# Designing a minibinder for an HTH tetR-type protein

The target is an HTH tetR-type domain-containing protein from unclassified Chloroflexota.

Target sequence: MPKFSPTARRALVDERKTQILAAAAKVFAAKGYERATIAEIAKEAGIAEGSIYNYFKNKGDLLISLPRQAIQPPIQFISAMAAPSSPEEMLTNMVRTMLATLKKNSHIFRILLSALPSMTKQMKEQYLQQVILYAIGMVEVYFEKQIQQGVFRSDLNSAILARAFIGMFFPTVLLPEILQIEAAKMIDDEEAISTCVRIFLHGVMAEQPPKPKPRGKVPIE

Starting binder sequence: DDDLSPRDRAFQRRFPPPRPAGYDPEEADEEALEDPVFLAYAEALIAWRDAGDDGFPPELVRYVYGLYLFEMGPEAISYAQFRRLLRRLARA

All structures and binding effects here are computed estimates that would need confirming by experiment.

## Helices 3 and 4 and the edge near target R10

The first mutant changes the binder's P to S at position 36 and L to V at position 67. Its predicted binding underperforms the running best, the starting design. P36 only grazes target T7 and R10, while L67, on helix 4, rests against target P74 and L133. The shorter valine may not reach them, though the mutant has no reliable pose to confirm this.

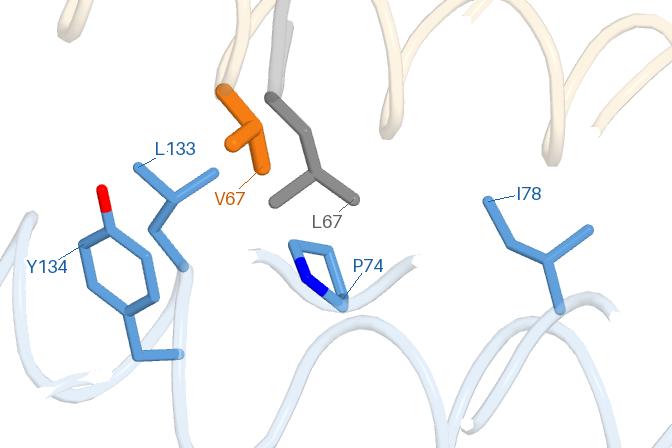
L to V at position 67, with the old side chain in gray, the new one in orange, and target P74, I78, L133 and Y134 in blue. The close-ups each come from a single predicted structure, whose polar contacts are dashed; the text follows the consensus of the predictions, so the two can differ.

Changing E to D at position 31, D to E at position 35 and A to F at position 51 makes for a worse predicted binder. Originally, E31 touches target P6, D35 forms a salt bridge with target R10, and A51 meets target A82. The mutant's placement is uncertain. Both acid swaps preserve charge, so altered reach or the bulky ring could be responsible.

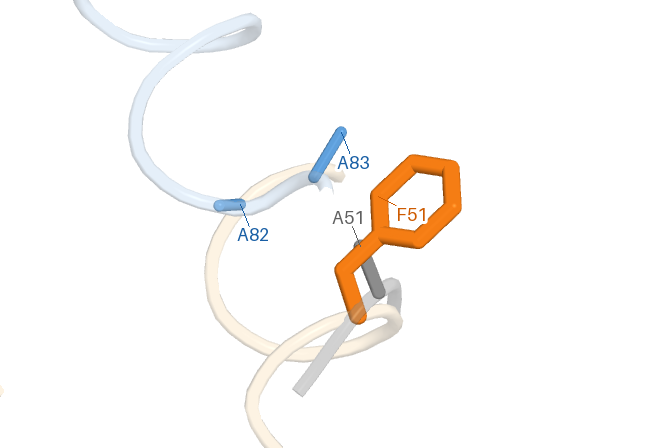
A to F at position 51, beside target A82 and A83.

With E to Y at position 34 and V to R at position 64, modelled engagement with the target fades sharply. E34 hardly reaches target T7, but V64 sits against target I78. No dependable pose emerges, plausibly because a long, charged arginine suits that greasy contact poorly.

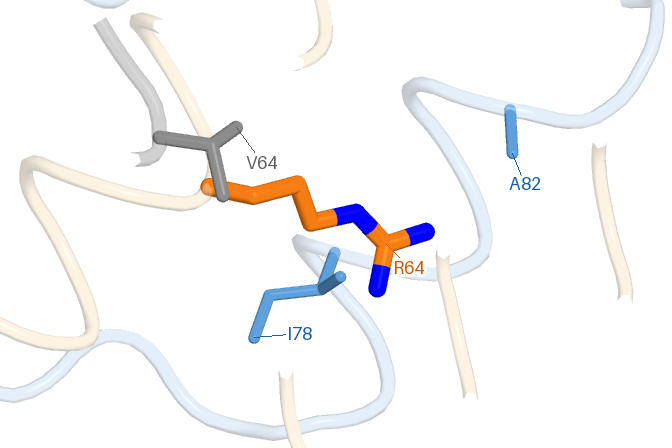
V to R at position 64, near target I78 and A82.

The computed effect of Y to R at position 63 and M to Y at position 72 on binding is negative. Y63 lies against target L133, G137, M138 and V141 and hydrogen bonds to the backbone of L133 and M138, while M72 leans on target R10. The new contacts are unresolved, but arginine probably cannot mimic a flat ring tipped with a hydroxyl.

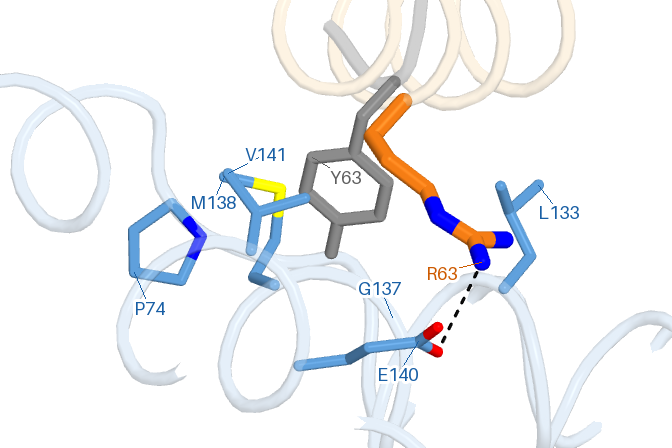
Y to R at position 63, among target L133, G137, M138 and V141.

Next come A to Y at position 40, A to V at position 44 and A to Y at position 51. This mutant is predicted to underperform the running best. These helix 3 alanines respectively skim target I75, contact I78 and contact A82. Enlarging them together may crowd the helix away, although no trustworthy pose shows it.

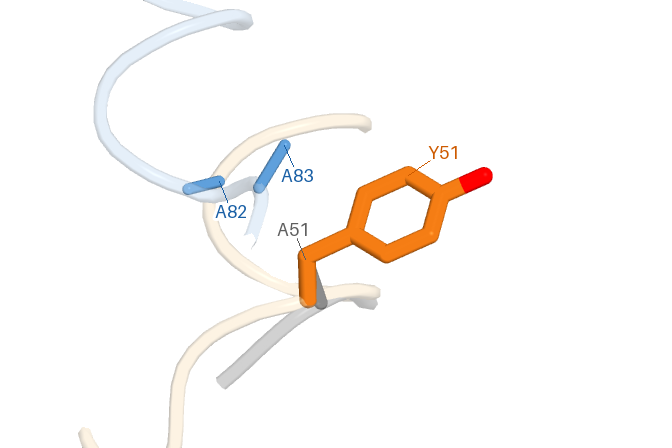
A to Y at position 51, laid onto the earlier design's pose beside target A82 and A83.

Combining E to L at position 31, L to M at position 45 and A to L at position 51 makes for an essentially unchanged binder in the predictions. L31 keeps the contact with target P6, and M45 stays at the fringe of target I78. L51 reaches target S79 as well as A82, with no evident net benefit. The starting design remains the running best.

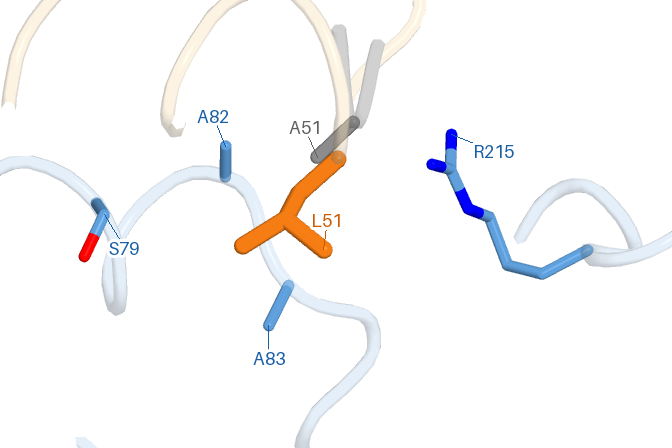
A to L at position 51, with target S79, A82 and A83.

After P to V at position 36 and E to A at position 71, engagement is expected to fade greatly. P36 only brushes target T7 and R10, as E71 does target P73, and the mutant cannot be placed reliably. Such light contacts do not explain so large a loss.

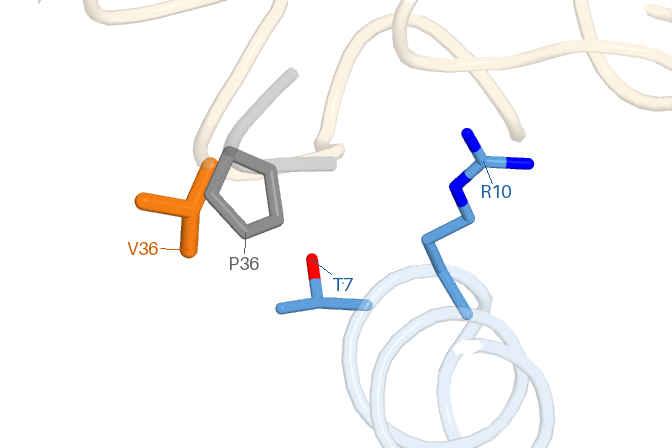
P to V at position 36, near target T7 and R10.

For W to F at position 48, A to D at position 51 and I to L at position 77, the predicted effect on binding is negative. W48 spans target M81, A82 and K145, A51 adjoins target A82, and I77 has no lasting partner. The new arrangement is unclear, but a smaller ring lacking a hydrogen bond donor, or a charge beside A82, might be costly.

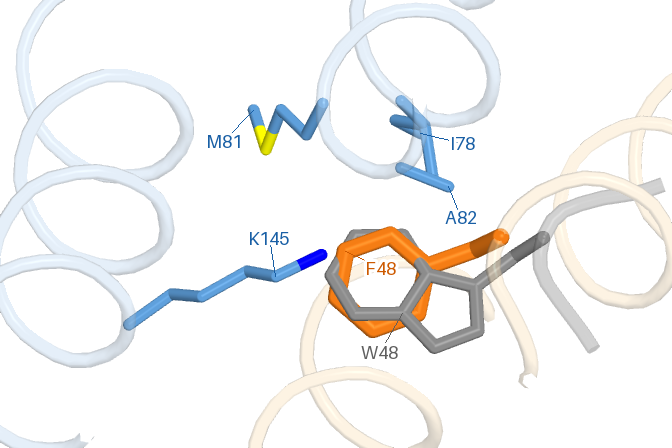
W to F at position 48, with target I78, M81, A82 and K145.

A mutant with Y to R at position 41 and Y to R at position 63 falls far short of the running best in computed binding. Y41 normally covers target I75 and I78, and Y63 bonds to the target backbone. No convincing pose results, which suggests that these largely nonpolar surfaces accept rings more readily than charges.

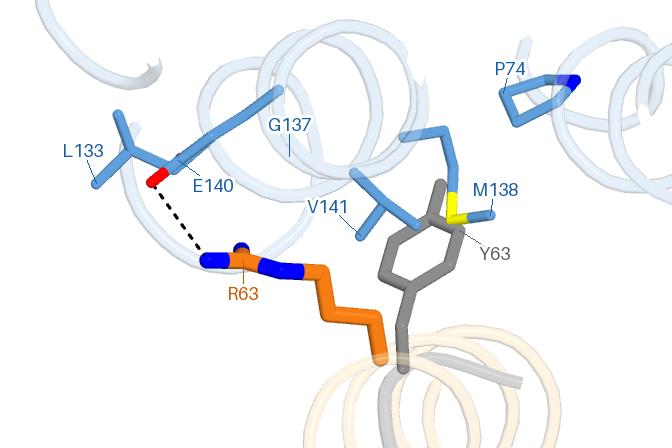
Y to R at position 63, facing target P74, L133, M138 and V141.

## Helix 4 and the surface around target V141

Changing A to L at position 40 and E to Y at position 59 makes for a better predicted binder. L40 settles onto target I75, which alanine scarcely reached. E59 only skirted target Q148, whereas Y59 lies across target V141, E144 and K145. Binder M72 loses its contact with target R10. Added packing at either site may help, as may removing an acid near target E144. This mutant becomes the running best.

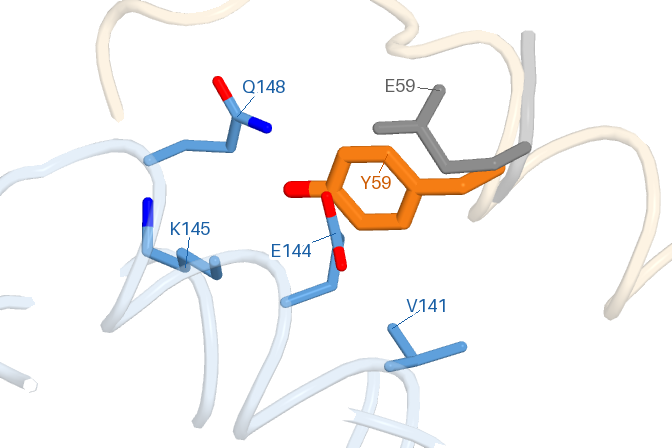
E to Y at position 59, with target V141, E144, K145 and Q148.

On that background, A to K at position 51 and L to Y at position 60 cause predicted engagement to fade steeply. L60 lightly touches target I78 and V141, and A51 abuts target A82. With no credible pose, one can only infer that tyrosine is too large here or that lysine sits poorly beside A82.

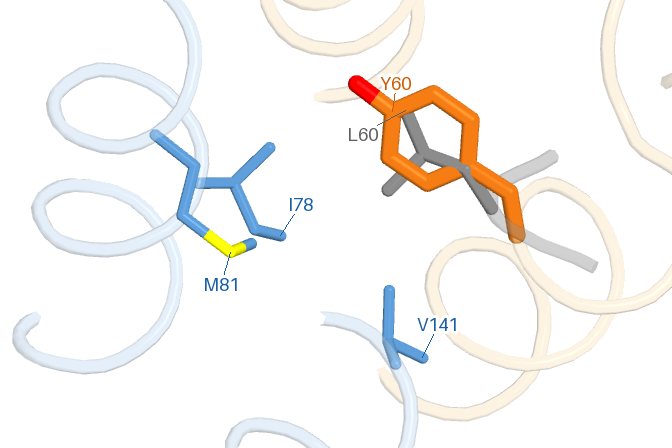
L to Y at position 60, near target I78, M81 and V141.

The modelled effect of Y to Q at position 63 and G to M at position 66 is negative. Q63 keeps the backbone hydrogen bond to target L133, but loses the packing on that residue and the bond to target M138. M66, like glycine, hardly meets L133. Binder L60 and L67 gain contacts with target V141 and P74, respectively, apparently too little to compensate.

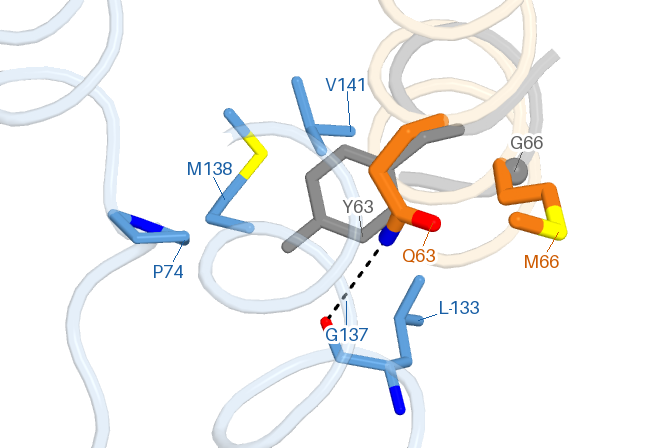
Y to Q at position 63 and G to M at position 66, with target L133, G137, M138 and V141.

## The loops and the helical face

The mutant with P to A at position 16, G to S at position 66 and E to S at position 75 is predicted to outperform the running best. Position 16 still makes no stable target contact, position 66 still just grazes target L133, and S75 gives up the salt bridge that E75 makes with target R10 in the preceding best.

Elsewhere, binder D35 gains a hydrogen bond to target T7, L67 contacts target P74, and M72 returns to target R10. Replacing a flexible glycine may steady helix 4, but no mutation is tested alone. All three carry forward.

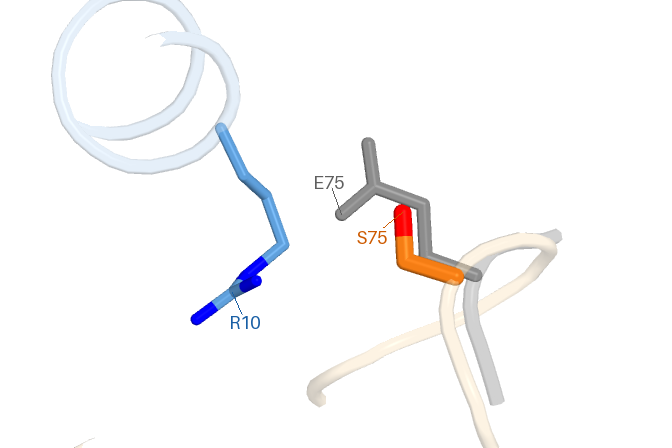
E to S at position 75, beside target R10.

Introducing A to M at position 44 and Y to R at position 59 makes for a far worse predicted binder. M44 presses on target I75 and I78, which A44 only brushes at this stage. R59 keeps tyrosine's contacts with target V141 and E144 and adds salt bridges to E140 and E144, while binder L60 gains target V141.

However, binder Y41 loses target I75, and D35 loses its bond to target T7. Methionine may displace its neighbor, and exposed salt bridges often barely repay the cost of shedding water.

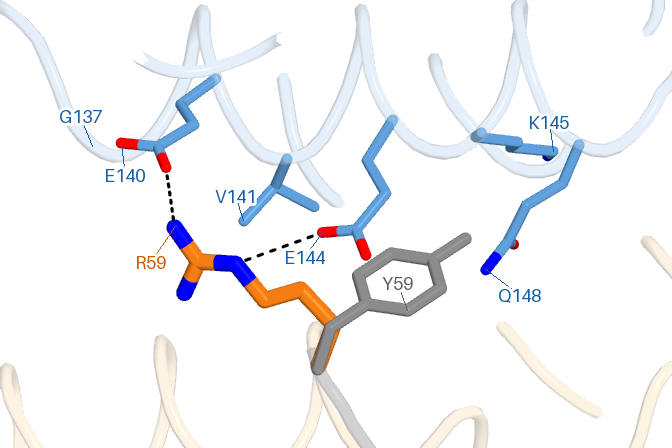
Y to R at position 59, with target E140, V141, E144 and K145.

With E to D at position 31, Y to R at position 63 and E to M at position 71, computed engagement fades dramatically. E31 contacts target P6 and E71 skims target P73, while Y63 supplies both packing and backbone bonds. The mutant has no settled pose, but losing that tyrosine is the likeliest cause.

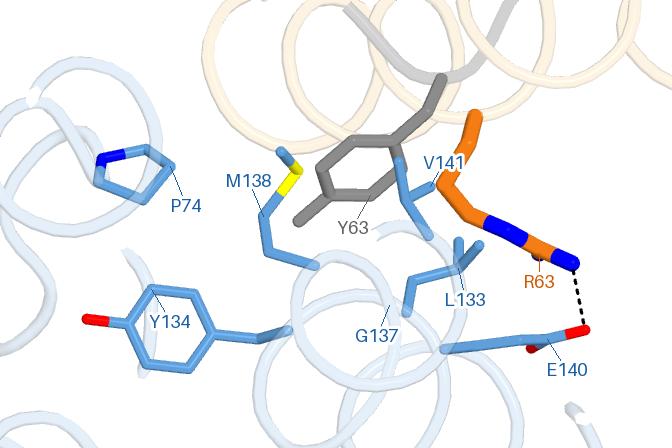
Y to R at position 63, near target L133, Y134, G137 and M138.

The predicted effect of W to Y at position 48 and I to V at position 77 on binding is positive. Y48 keeps contact with target M81 and A82, releases I78, and hydrogen bonds to K145, which tryptophan simply lay against. Position 77 still has no steady partner.

On helix 1, binder R7 gains a salt bridge to target E144, packing on I147 and a bond to the L156 backbone. Binder D35 loses target T7, and A51 loses target A82. The new contacts plausibly outweigh these losses, though the credit cannot be divided between the mutations. Both are kept.

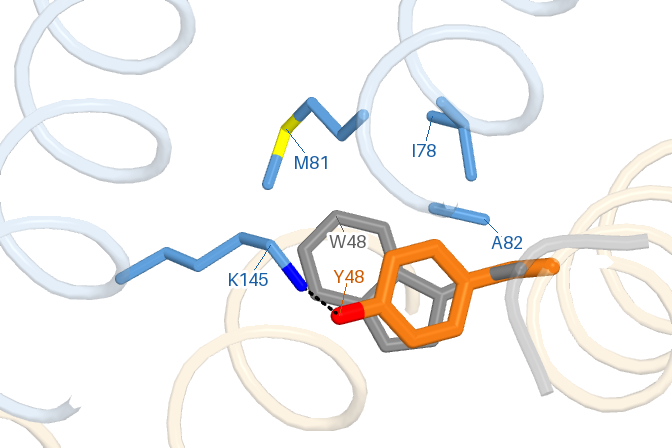
W to Y at position 48, with target I78, M81, A82 and K145.

## The whole interface

That last mutant is the overall best, with far better predicted binding than the start. It carries A16, L40, Y48, Y59, S66, S75 and V77.

Final binder sequence: DDDLSPRDRAFQRRFAPPRPAGYDPEEADEEALEDPVFLLYAEALIAYRDAGDDGFPPYLVRYVYSLYLFEMGPSAVSYAQFRRLLRRLARA

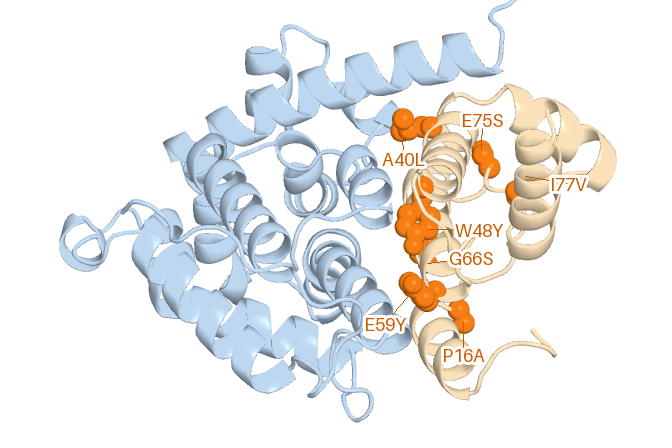
The final complex, with the target in pale blue, the binder in pale orange, and side chains that differ from the start as orange spheres.

The predictions favor a nonpolar core on binder helices 3 and 4. L40, Y41, a small A44 and V64 cover the target's I75 and I78 patch, while L67 and F70 meet target L133 and Y134. Tyrosines suit the mixed surfaces: Y63 bonds to the target backbone, Y59 lies over target V141 and its polar neighbors, and Y48 bonds to target K145.

Around that core, the favored design pairs opposite charges: binder R7 with target E144, R14 with target E140, D35 with target R10, and D54 with target K145.

The predictions argue against replacing Y63, shortening L67, putting arginine at positions 41, 59 or 64, enlarging positions 44 or 60, and placing a ring or charge at position 51. Each warning comes from combined mutations, so none proves a single residue at fault.